# Mutating an antibody Fv against a plant cyclin-dependent kinase regulatory subunit

This site posed a problem of mixed chemistry. On the cyclin-dependent kinases regulatory subunit from flowering plants (Mesangiospermae), a short helix and its neighbouring loops put glutamates, arginines and polar amides beside small hydrophobic patches. A binder had to cover the patches while leaving the polar groups with partners or access to water.

Target sequence: MGQIQYSDKYFDDTFEYRHVVLPPDTAKLLPKNRLLSENEWRAIGVQQSRGWVHYAIHRPEPHIMLFRRTLNYQQPQQQQENHAQNVLAK

Starting heavy and light variable domains: VH: QVQLVQSGSEVKKPGASVKVSCKASGYSIEDQIFSWVRQAPGQGLEWMGWILRKLGVIKYGNNLQGRVTVTTDTSTATAYMEVRSLTSDDTAVYYCARSLDRTDGGFIAVWGQGTLVTVSS VL: DVVMTQSPLSLPVTLGQPASISCRSSQSHTDDYGSDYLNWFQQRPGQSPRRLIYKVSDRASGVPDRFSGSGSGTTFTLKISRVEAEDVGIYYCMQEDRTTLTFGQGTKVEIK

Here is the predicted structure of the unmutated complex.
């Protein structure tokens, strides 16, 4: 079982981001120049909450997978804010 | 709705092999995880393995000691599972199961109807 | 080696009453964000299994809200708030440990 390392999150105006560092035996499973679907990255052993998208390839170090998720993904706080906005809008 | 239709029941002699098919209607199977689970009479569920064709990744359970092979044929949207060197202990209902298109955290979301394999001398 | 232990193995229930099934894993498989990947399946007599709950507490599509899941770490619970006749069957938990799947031994629910 390889040691998969998960970074802290970082943000811009639209997305939250993280990267995942694969050990060598897992990194060998990555296809060249293709992004992985959620089924695919879960199948190699990456486990993280729903909504993360493998959005780019880090070519200098391809064993580092780049993930992002929209900031308005259905988190508890965002769900409460969306519900309040819907009530106010009538 | 995805449906999984498995091949019919089989009777085999010890030492033979069995290959069970599982056809997925209405969808490409390349980016789907297909799992195989068996259930001996009166017993619980035992995971046998899974395959994801698009990435070429396969994982097997420990209990079958290398006697199991899982494959897919994307042209017919069919997953296959083969058990070699059958013994009477392999008598079971064999289920295929699959993930959904967007993984909701599960390898097993939809089940086939099951295929009874009986191994008797 | 992960072992999933269900309790009880046999659960006689009264229609309209609540029922509770426990599942305990020998190892915690909580991810970096505190998430667990425990599933519950229902197998009615003579039928294939169907998924009820995934990721501890999320109901699968078409599953009535009388079914709920809870728990964390090594201990998980499936509850049926009001048992109906159609709930007879065997219930299995299943832990996803990265890419390895492990079933509990099953809990048979039957009407008294």
């Amino acid at each position: 079982m390889g040691q998969i390392q998960y970074s802290d999150k970082y943000f811009d105006d639209t997305f939250e981001y993280r990267h995942v560092v694969l050990p060598p035996d897992t990194a060998k499973l990555l296809p060249k120049n293709r992004l992985l679907s959620e089924n695919e990255w879960r199948a190699i052993g990456v486990q993280q909450s729903r909504g993360w998208v493998h959005y780019a390839i880090h070519r200098p170090e391809p064993h580092i997978m780049l993930f992002r998720r929209t900031l308005n993904y259905q988190q508890p706080q965002q769900q409460q804010e969306n519900h309040a906005q819907n009530v106010l809008a009538k | 709705q995805v449906q999984l239709v498995q091949s019919g029941s089989e009777v085999k002699k010890p030492g033979a092999s069995v290959k069970v098919s599982c056809k997925a209607s209405g969808y490409s199977i390349e980016d789907q995880i297909f799992s195989w689970v068996r259930q001996a009479p009166g017993q619980g569920l035992e995971w046998m393995g899974w395959i994801l064709r698009k990435l070429g990744v396969i994982k097997y359970g420990n209990n079958l000691q290398g006697r199991v092979t899982v494959t897919t044929d994307t042209s017919t949207a069919t997953a296959y599972m083969e058990v070699r060197s059958l013994t009477s202990d392999d008598t079971a209902v064999y289920y295929c199961a699959r993930s959904l298109d967007r993984t909701d955290g599960g390898f097993i979301a939809v089940w086939g109807q099951g295929t009874l394999v009986t191994v008797s001398s | 080696d992960v072992v999933m232990t269900q309790s009880p193995l046999s659960l006689p229930v009264t229609l309209g009453q609540p029922a509770s099934i426990s599942c305990r894993s020998s190892q915690s498989h909580t991810d970096d964000y505190g998430s667990d990947y425990l599933n519950w399946f229902q197998q009615r007599p003579g039928q294939s299994p169907r998924r009820l709950i995934y990721k501890v507490s999320d109901r699968a599509s078409g599953v009535p809200d009388r079914f709920s899941g809870s728990g964390s770490g090594t201990t998980f619970t499936l509850k049926i708030s009001r048992v109906e006749a159609e709930d007879v069957g065997i219930y299995y938990c299943m832990q996803e440990d990265r890419t390895t799947l492990t079933f509990g031994q099953g809990t048979k629910v039957e009407i008294k």

All structures and binding effects here were computed rather than measured, and they may be mistaken. Numbering runs sequentially along each chain, with no antibody scheme. Binder residues are marked heavy or light, and each variant was built on the template, meaning the best design up to that point.

## Heavy G105V

Heavy G105V appeared to impair predicted binding. Heavy Gly105, in CDR-H3, had only grazed target Arg42, and with valine the complex could not be modelled reliably. Glycine allows backbone angles that a branched residue resists, so the loop may have needed that freedom.

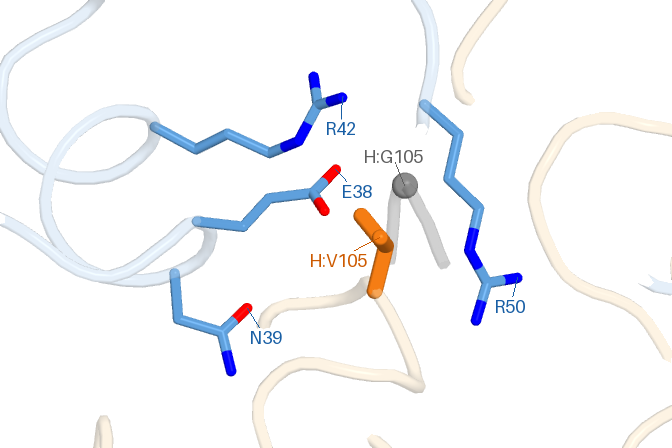
Heavy G105V near target Glu38, Asn39 and Arg42, with the old side chain gray, the new one orange and target residues blue. Here and below, any dashes link polar atoms that lie close in one sampled model; the description keeps to bonds found in a majority of the models.

## Heavy L55F

According to the structural model, heavy L55F decreased binding. Heavy Leu55, in CDR-H2, had nestled against target Pro31, Glu40 and Ile44. Phenylalanine gave no dependable arrangement, perhaps because a rigid ring was too large for that patch.

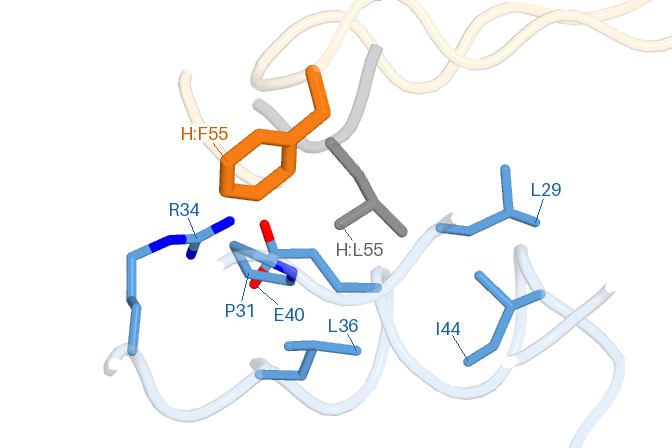
Heavy L55F, overlaid on the earlier pose, near target Pro31, Glu40 and Ile44.

## Heavy G105Q and light T99K

Versus the template, the heavy G105Q, light T99K variant was probably the weaker binder, and its modelled placement was uncertain. It replaced the glycine beside target Arg42 and put a long, charged chain where light Thr99 of CDR-L3 had rested on target Ala43. Either mutation could have been responsible.

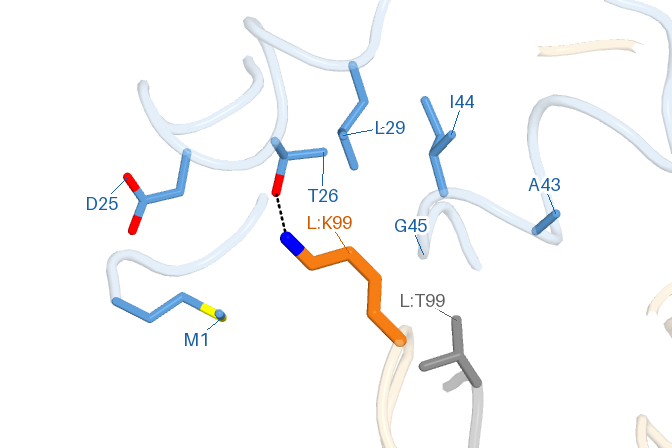
Light T99K near target Leu29, Ala43 and Ile44.

## Heavy V57Y

When heavy V57Y was introduced, predicted binding weakened. Heavy Val57 had made a compact hydrophobic contact between CDR-H2 and target Leu29. The tyrosine variant had no convincing docked structure, suggesting little room for a phenol ring.

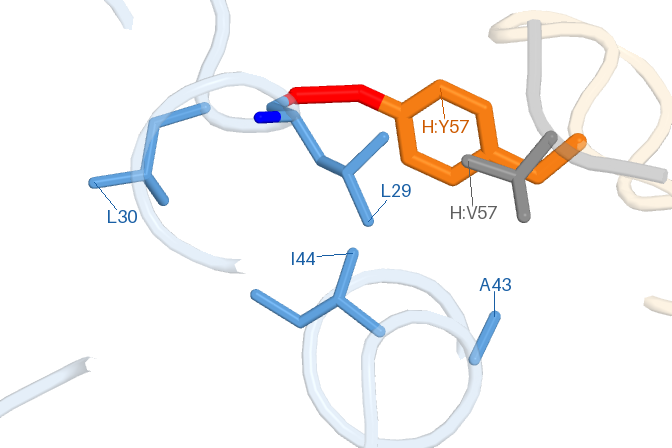
Heavy V57Y near target Leu29, Leu30 and Ile44.

## Heavy D101S

Following heavy D101S, the Fv was expected to bind about as tightly as the template. Aspartate and serine alike only brushed target Asn39 from CDR-H3, although heavy Leu100 lost its backbone hydrogen bond to that residue. The charge seemed dispensable, but the template stayed unchanged.

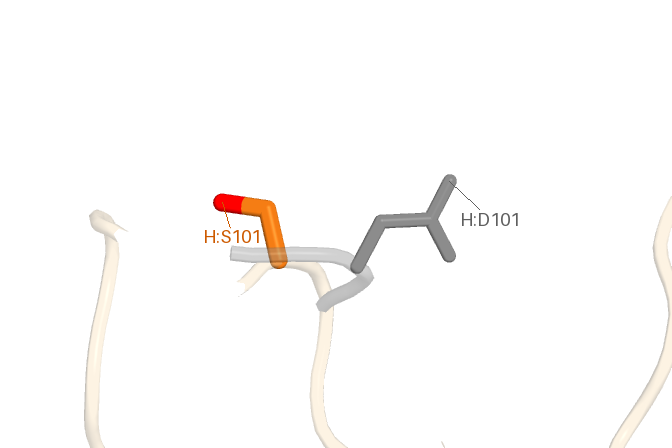
Heavy D101S, with the earlier binder overlaid on the new pose and no target residue close enough to draw.

## Heavy L52Y and K54Y

Heavy L52Y with K54Y appeared to impair binding, and the model found no trustworthy complex. In CDR-H2, heavy Leu52 had lain against target Glu40 and Ala43, and heavy Lys54 against target Arg34 and Glu40. Removing the lysine should have eased repulsion from the arginine, but the added rings may have crowded the helix. Their separate effects were unresolved.

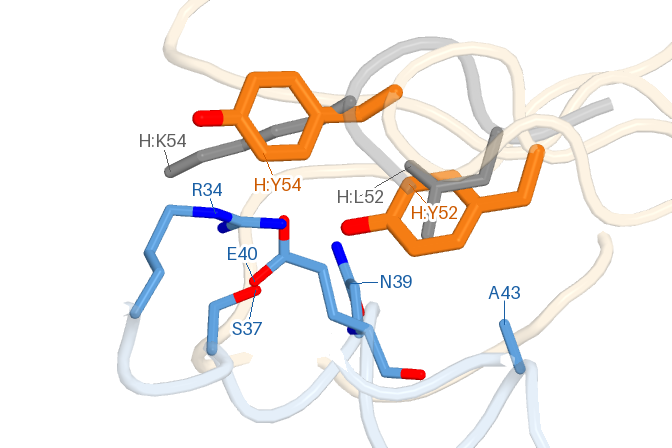
Heavy L52Y and K54Y near target Arg34, Glu40 and Ala43.

## Heavy L55I

The model predicted that heavy L55I decreased binding. Isoleucine matches leucine in size but branches closer to the backbone, and no reliable pose replaced the leucine's fit against target Pro31, Glu40 and Ile44. Together with L55F, this suggested that shape mattered as well as hydrophobicity.

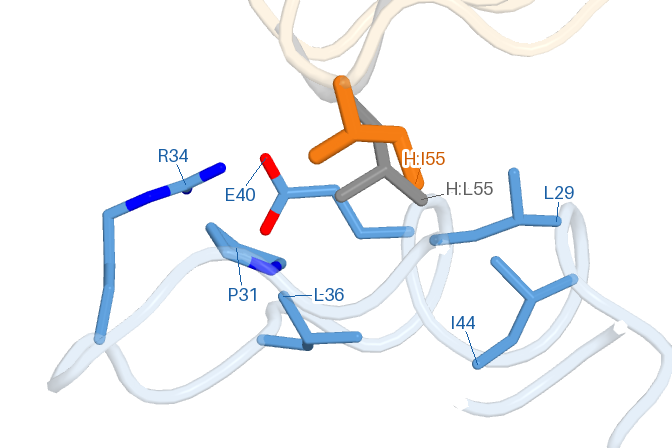
Heavy L55I near target Pro31, Glu40 and Ile44.

## Heavy F34I and T103N

The heavy F34I, T103N variant was predicted to be the stronger binder and became the template. Heavy position 34, in CDR-H1, had no lasting target contact with either side chain, while heavy Asn103 in CDR-H3 leaned on target Glu38 as threonine had. Target Arg50 lost both an unfavorable neighbour, light Lys55, and its salt bridge with light Asp58. These contacts did not clearly explain the gain, and neither mutation was tested alone.

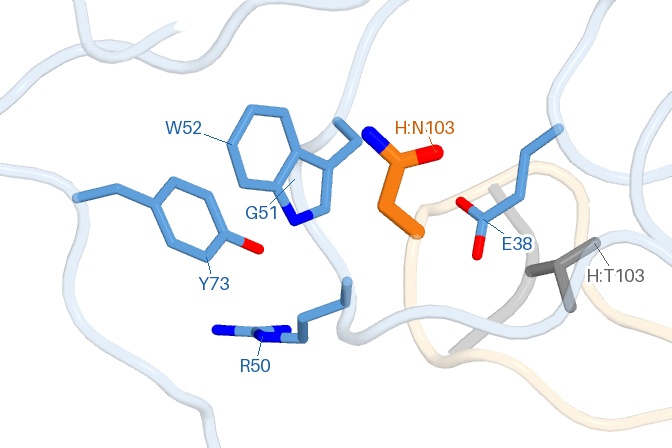
Heavy T103N near target Glu38, Arg50 and Trp52, with the earlier binder overlaid on the new pose.

## Heavy L52I

With heavy L52I introduced, predicted binding weakened sharply. The leucine had fitted against target Glu40 and Ala43, whereas the isoleucine variant could not be placed with confidence. Moving a branch was enough, which implied a close fit against the helix and was consistent with the earlier tyrosine variant.

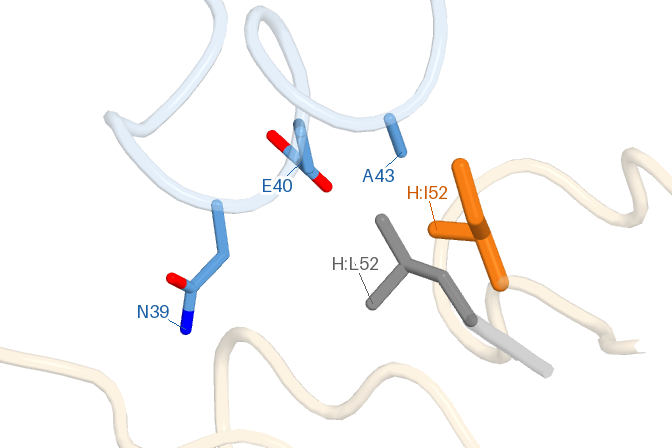
Heavy L52I near target Asn39, Glu40 and Ala43.

## Light R59E

Following light R59E, modelled binding was about as tight as before. Neither arginine nor glutamate at this CDR-L2 position held a persistent target contact, which probably explained why reversing the charge mattered so little. The mutation was not kept.

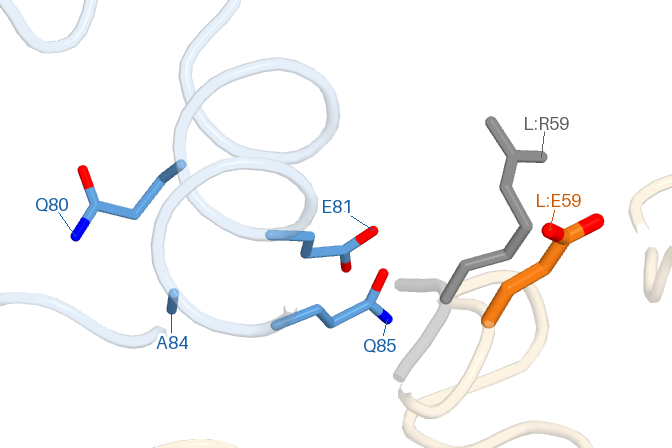
Light R59E with target Gln80, Glu81, Ala84 and Gln85.

## Heavy R102L

Heavy R102L appeared to impair computed binding. Arginine and leucine both sat at the fringe of target Glu38, in CDR-H3. Heavy Lys54 gained packing against target Arg34, and light Asp58 regained its salt bridge to target Arg50, so the contacts did not account for the decline. A greasy side chain may have suited these polar surroundings poorly.

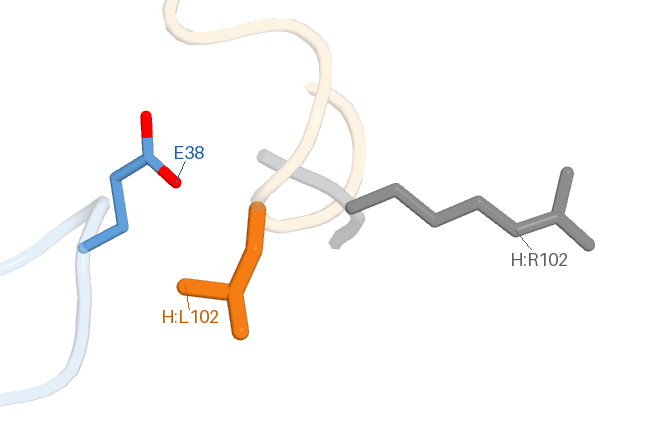
Heavy R102L beside target Glu38.

## Heavy L52Y and light Y37W

According to the model, heavy L52Y with light Y37W greatly decreased binding and left no credible pose. Light Tyr37, in CDR-L1, had packed against target Gln47 and Gln48 and hydrogen-bonded to the latter's backbone. Tryptophan is bulkier and lacks the hydroxyl, but the sensitive heavy Leu52 was replaced too, so the loss could not be assigned to either.

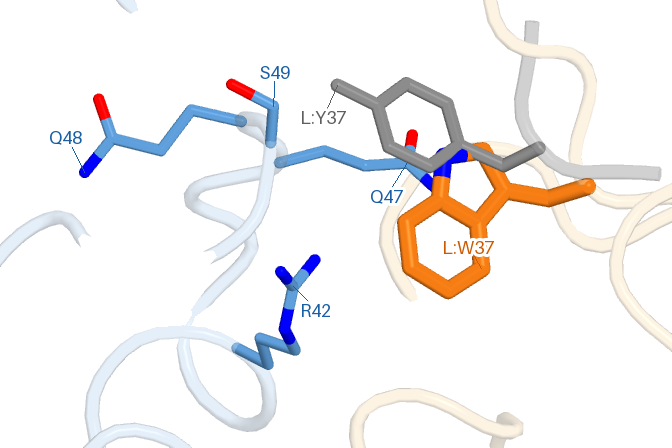
Light Y37W near target Arg42, Gln47, Gln48 and Ser49.

## Heavy D31P

The heavy D31P variant was predicted to be a much weaker binder than the template, with no dependable pose. From CDR-H1, heavy Asp31 had hydrogen-bonded to target Ser37 and, through its backbone, to target Asn39. Proline removed a like charge near target Glu40, but it lacks a backbone NH and restricts the loop, which probably cost more.

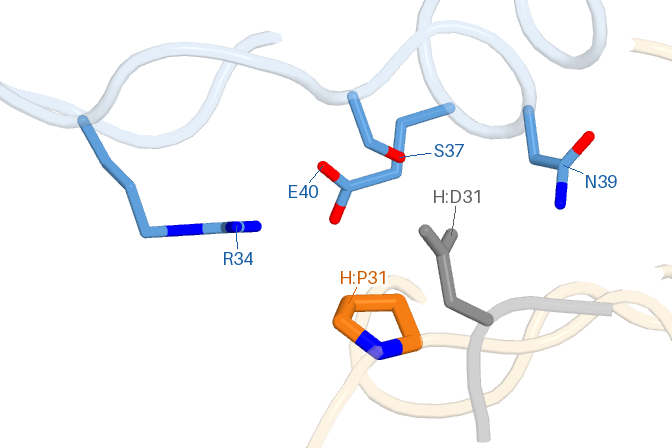
Heavy D31P near target Ser37, Asn39 and Glu40.

## Light R59S

When light R59S was introduced, predicted binding stayed about the same. Serine, like arginine, made no stable target contact. Elsewhere, heavy Leu55 picked up target Ile44 and heavy Val57 picked up target Leu29, without net benefit, and the template was retained.

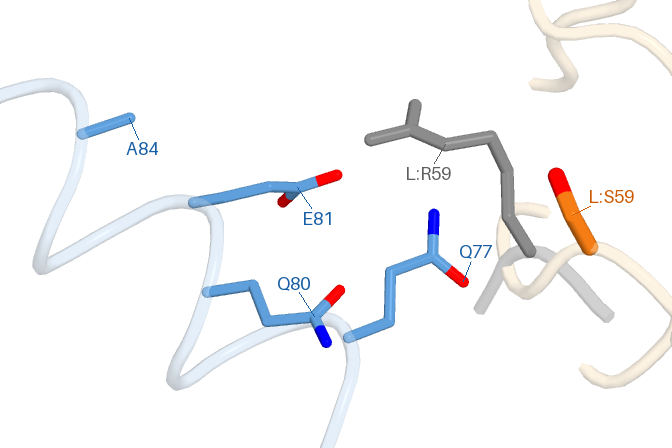
Light R59S with target Gln77, Gln80, Glu81 and Ala84.

## Light Y33K and R59D

Following light Y33K and R59D, the Fv was expected to bind about as well as the template. In CDR-L1, light Tyr33 had touched target Tyr6 and Arg18 and hydrogen-bonded to the backbone of target Ser7. Lysine kept only the Tyr6 contact, and light Asp59 remained unengaged.

The pose shifted, with light Asp32 forming salt bridges to target Lys9 and Arg18 while heavy Asp31 lost its bond to target Ser37. Gains and losses may have cancelled, and neither mutation was carried forward.

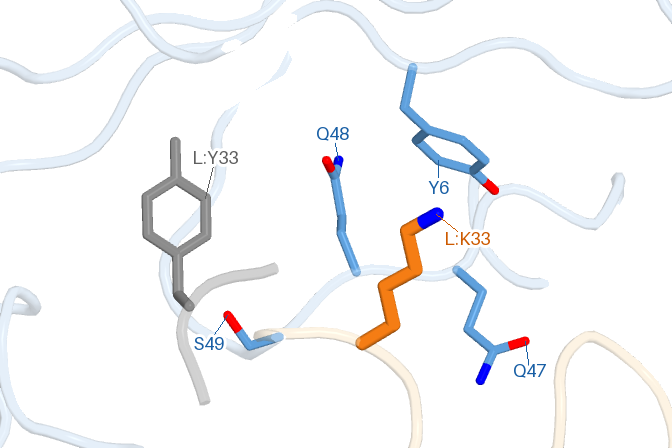
Light Y33K near target Tyr6, Gln47, Gln48 and Ser49, with the earlier binder overlaid on the new pose.

## Heavy R102E

Heavy R102E appeared to improve predicted binding and entered the template. Glutamate only skimmed target Glu38, as arginine had, so direct charge pairing was no explanation. Instead the pose shifted: heavy Phe107 and light Tyr37 closed on target Arg42, and heavy Val57 reached target Leu29. Heavy Asp31 gave up its bond to target Ser37 but escaped the like charge of target Glu40.

Since leucine had fared worse, simply removing the arginine was insufficient. An acidic side chain may have favored this new seating.

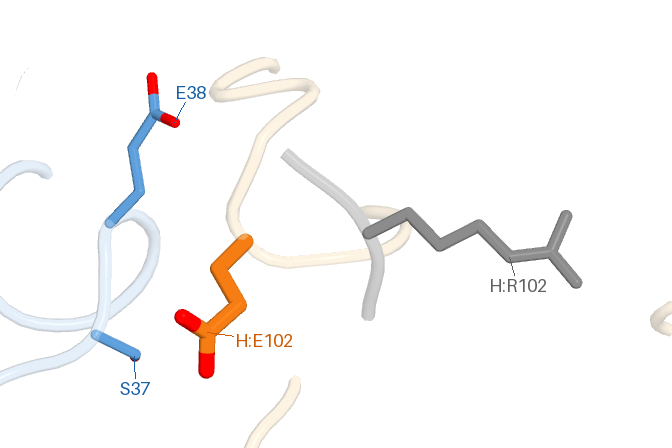
Heavy R102E near target Ser37 and Glu38, with the earlier binder overlaid on the new pose.

## Heavy D101I

In the structural model, heavy D101I decreased binding. Isoleucine, like aspartate, hardly reached target Asn39. Heavy Asn103 gained packing against target Glu38 and Asn39, but light Lys55 came close to the like-charged target Arg50 again. Because serine had been tolerated on an earlier template, this position may have preferred a small polar residue.

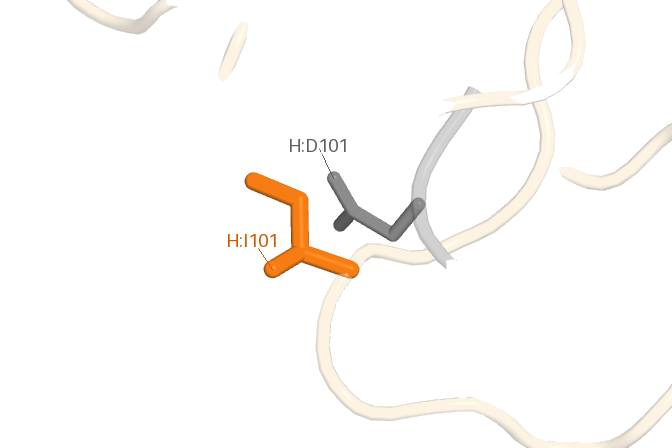
Heavy D101I, with no target residue close enough to draw.

## Light G34D

Versus the template, the light G34D variant was probably the stronger binder in the model, and it was kept. Light Gly34, in CDR-L1, had scarcely touched target Gln47. Aspartate formed a salt bridge with target Arg18 and a hydrogen bond with target Ser49, while light Ser35 settled against target Gln48. A carboxylate suited these neighbours and plausibly outweighed the lost contact between light Tyr33 and target Tyr6.

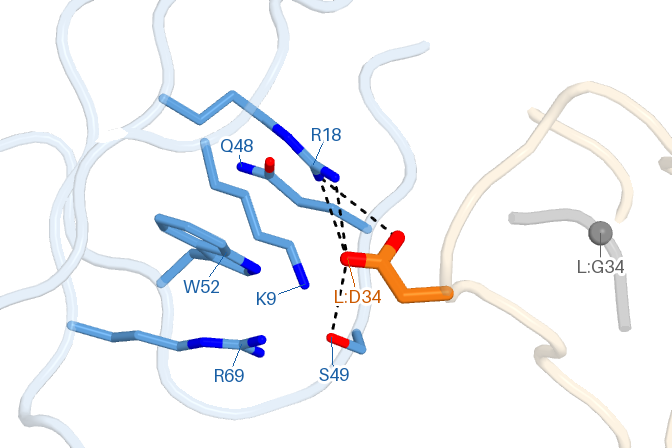
Light G34D near target Lys9, Arg18 and Ser49, with the earlier binder overlaid on the new pose.

## The resulting design and what this target wants

The best design combined heavy F34I, R102E and T103N with light G34D. It was predicted to bind far better than the starting Fv, through a confidently modelled interface.

Final sequences: VH: QVQLVQSGSEVKKPGASVKVSCKASGYSIEDQIISWVRQAPGQGLEWMGWILRKLGVIKYGNNLQGRVTVTTDTSTATAYMEVRSLTSDDTAVYYCARSLDENDGGFIAVWGQGTLVTVSS VL: DVVMTQSPLSLPVTLGQPASISCRSSQSHTDDYDSDYLNWFQQRPGQSPRRLIYKVSDRASGVPDRFSGSGSGTTFTLKISRVEAEDVGIYYCMQEDRTTLTFGQGTKVEIK

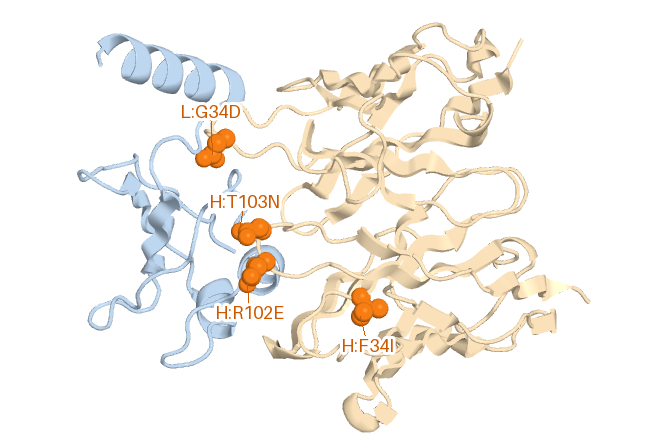
The final complex, with the target pale blue, the binder pale orange and side chains that differ from the start as orange spheres.

On the hydrophobic side, the predictions favored compact aliphatic residues in CDR-H2: heavy Leu52 against target Glu40, heavy Leu55 against target Pro31 and Glu40, and heavy Val57 against target Leu29. Heavy Trp50 and light Thr99 covered target Ala43.

On the polar side, they favored acids facing the target's arginines. Light Asp34 paired with Arg18, light Glu96 with Arg42 and light Asp58 with Arg50, while light Lys55 met target Glu38. Only the first of these pairs was tested directly. Target Arg42 also lay against heavy Phe107 and light Tyr37 and bonded to the backbones of heavy Gly105 and light Arg98. Target Asn39 was held by heavy Ser99 and the backbones of heavy Asp31 and Leu100.

The predictions argued against aromatics at heavy 55 and 57, isoleucine at heavy 52 and 55, proline at heavy 31, valine at heavy 105, and hydrophobic replacements at heavy 101 and 102. Light 59 was largely indifferent. Overall, they favored preserving the close aliphatic fit and the backbone hydrogen bonds, with glutamate at heavy 102 and an aspartate within reach of target Arg18 and Ser49.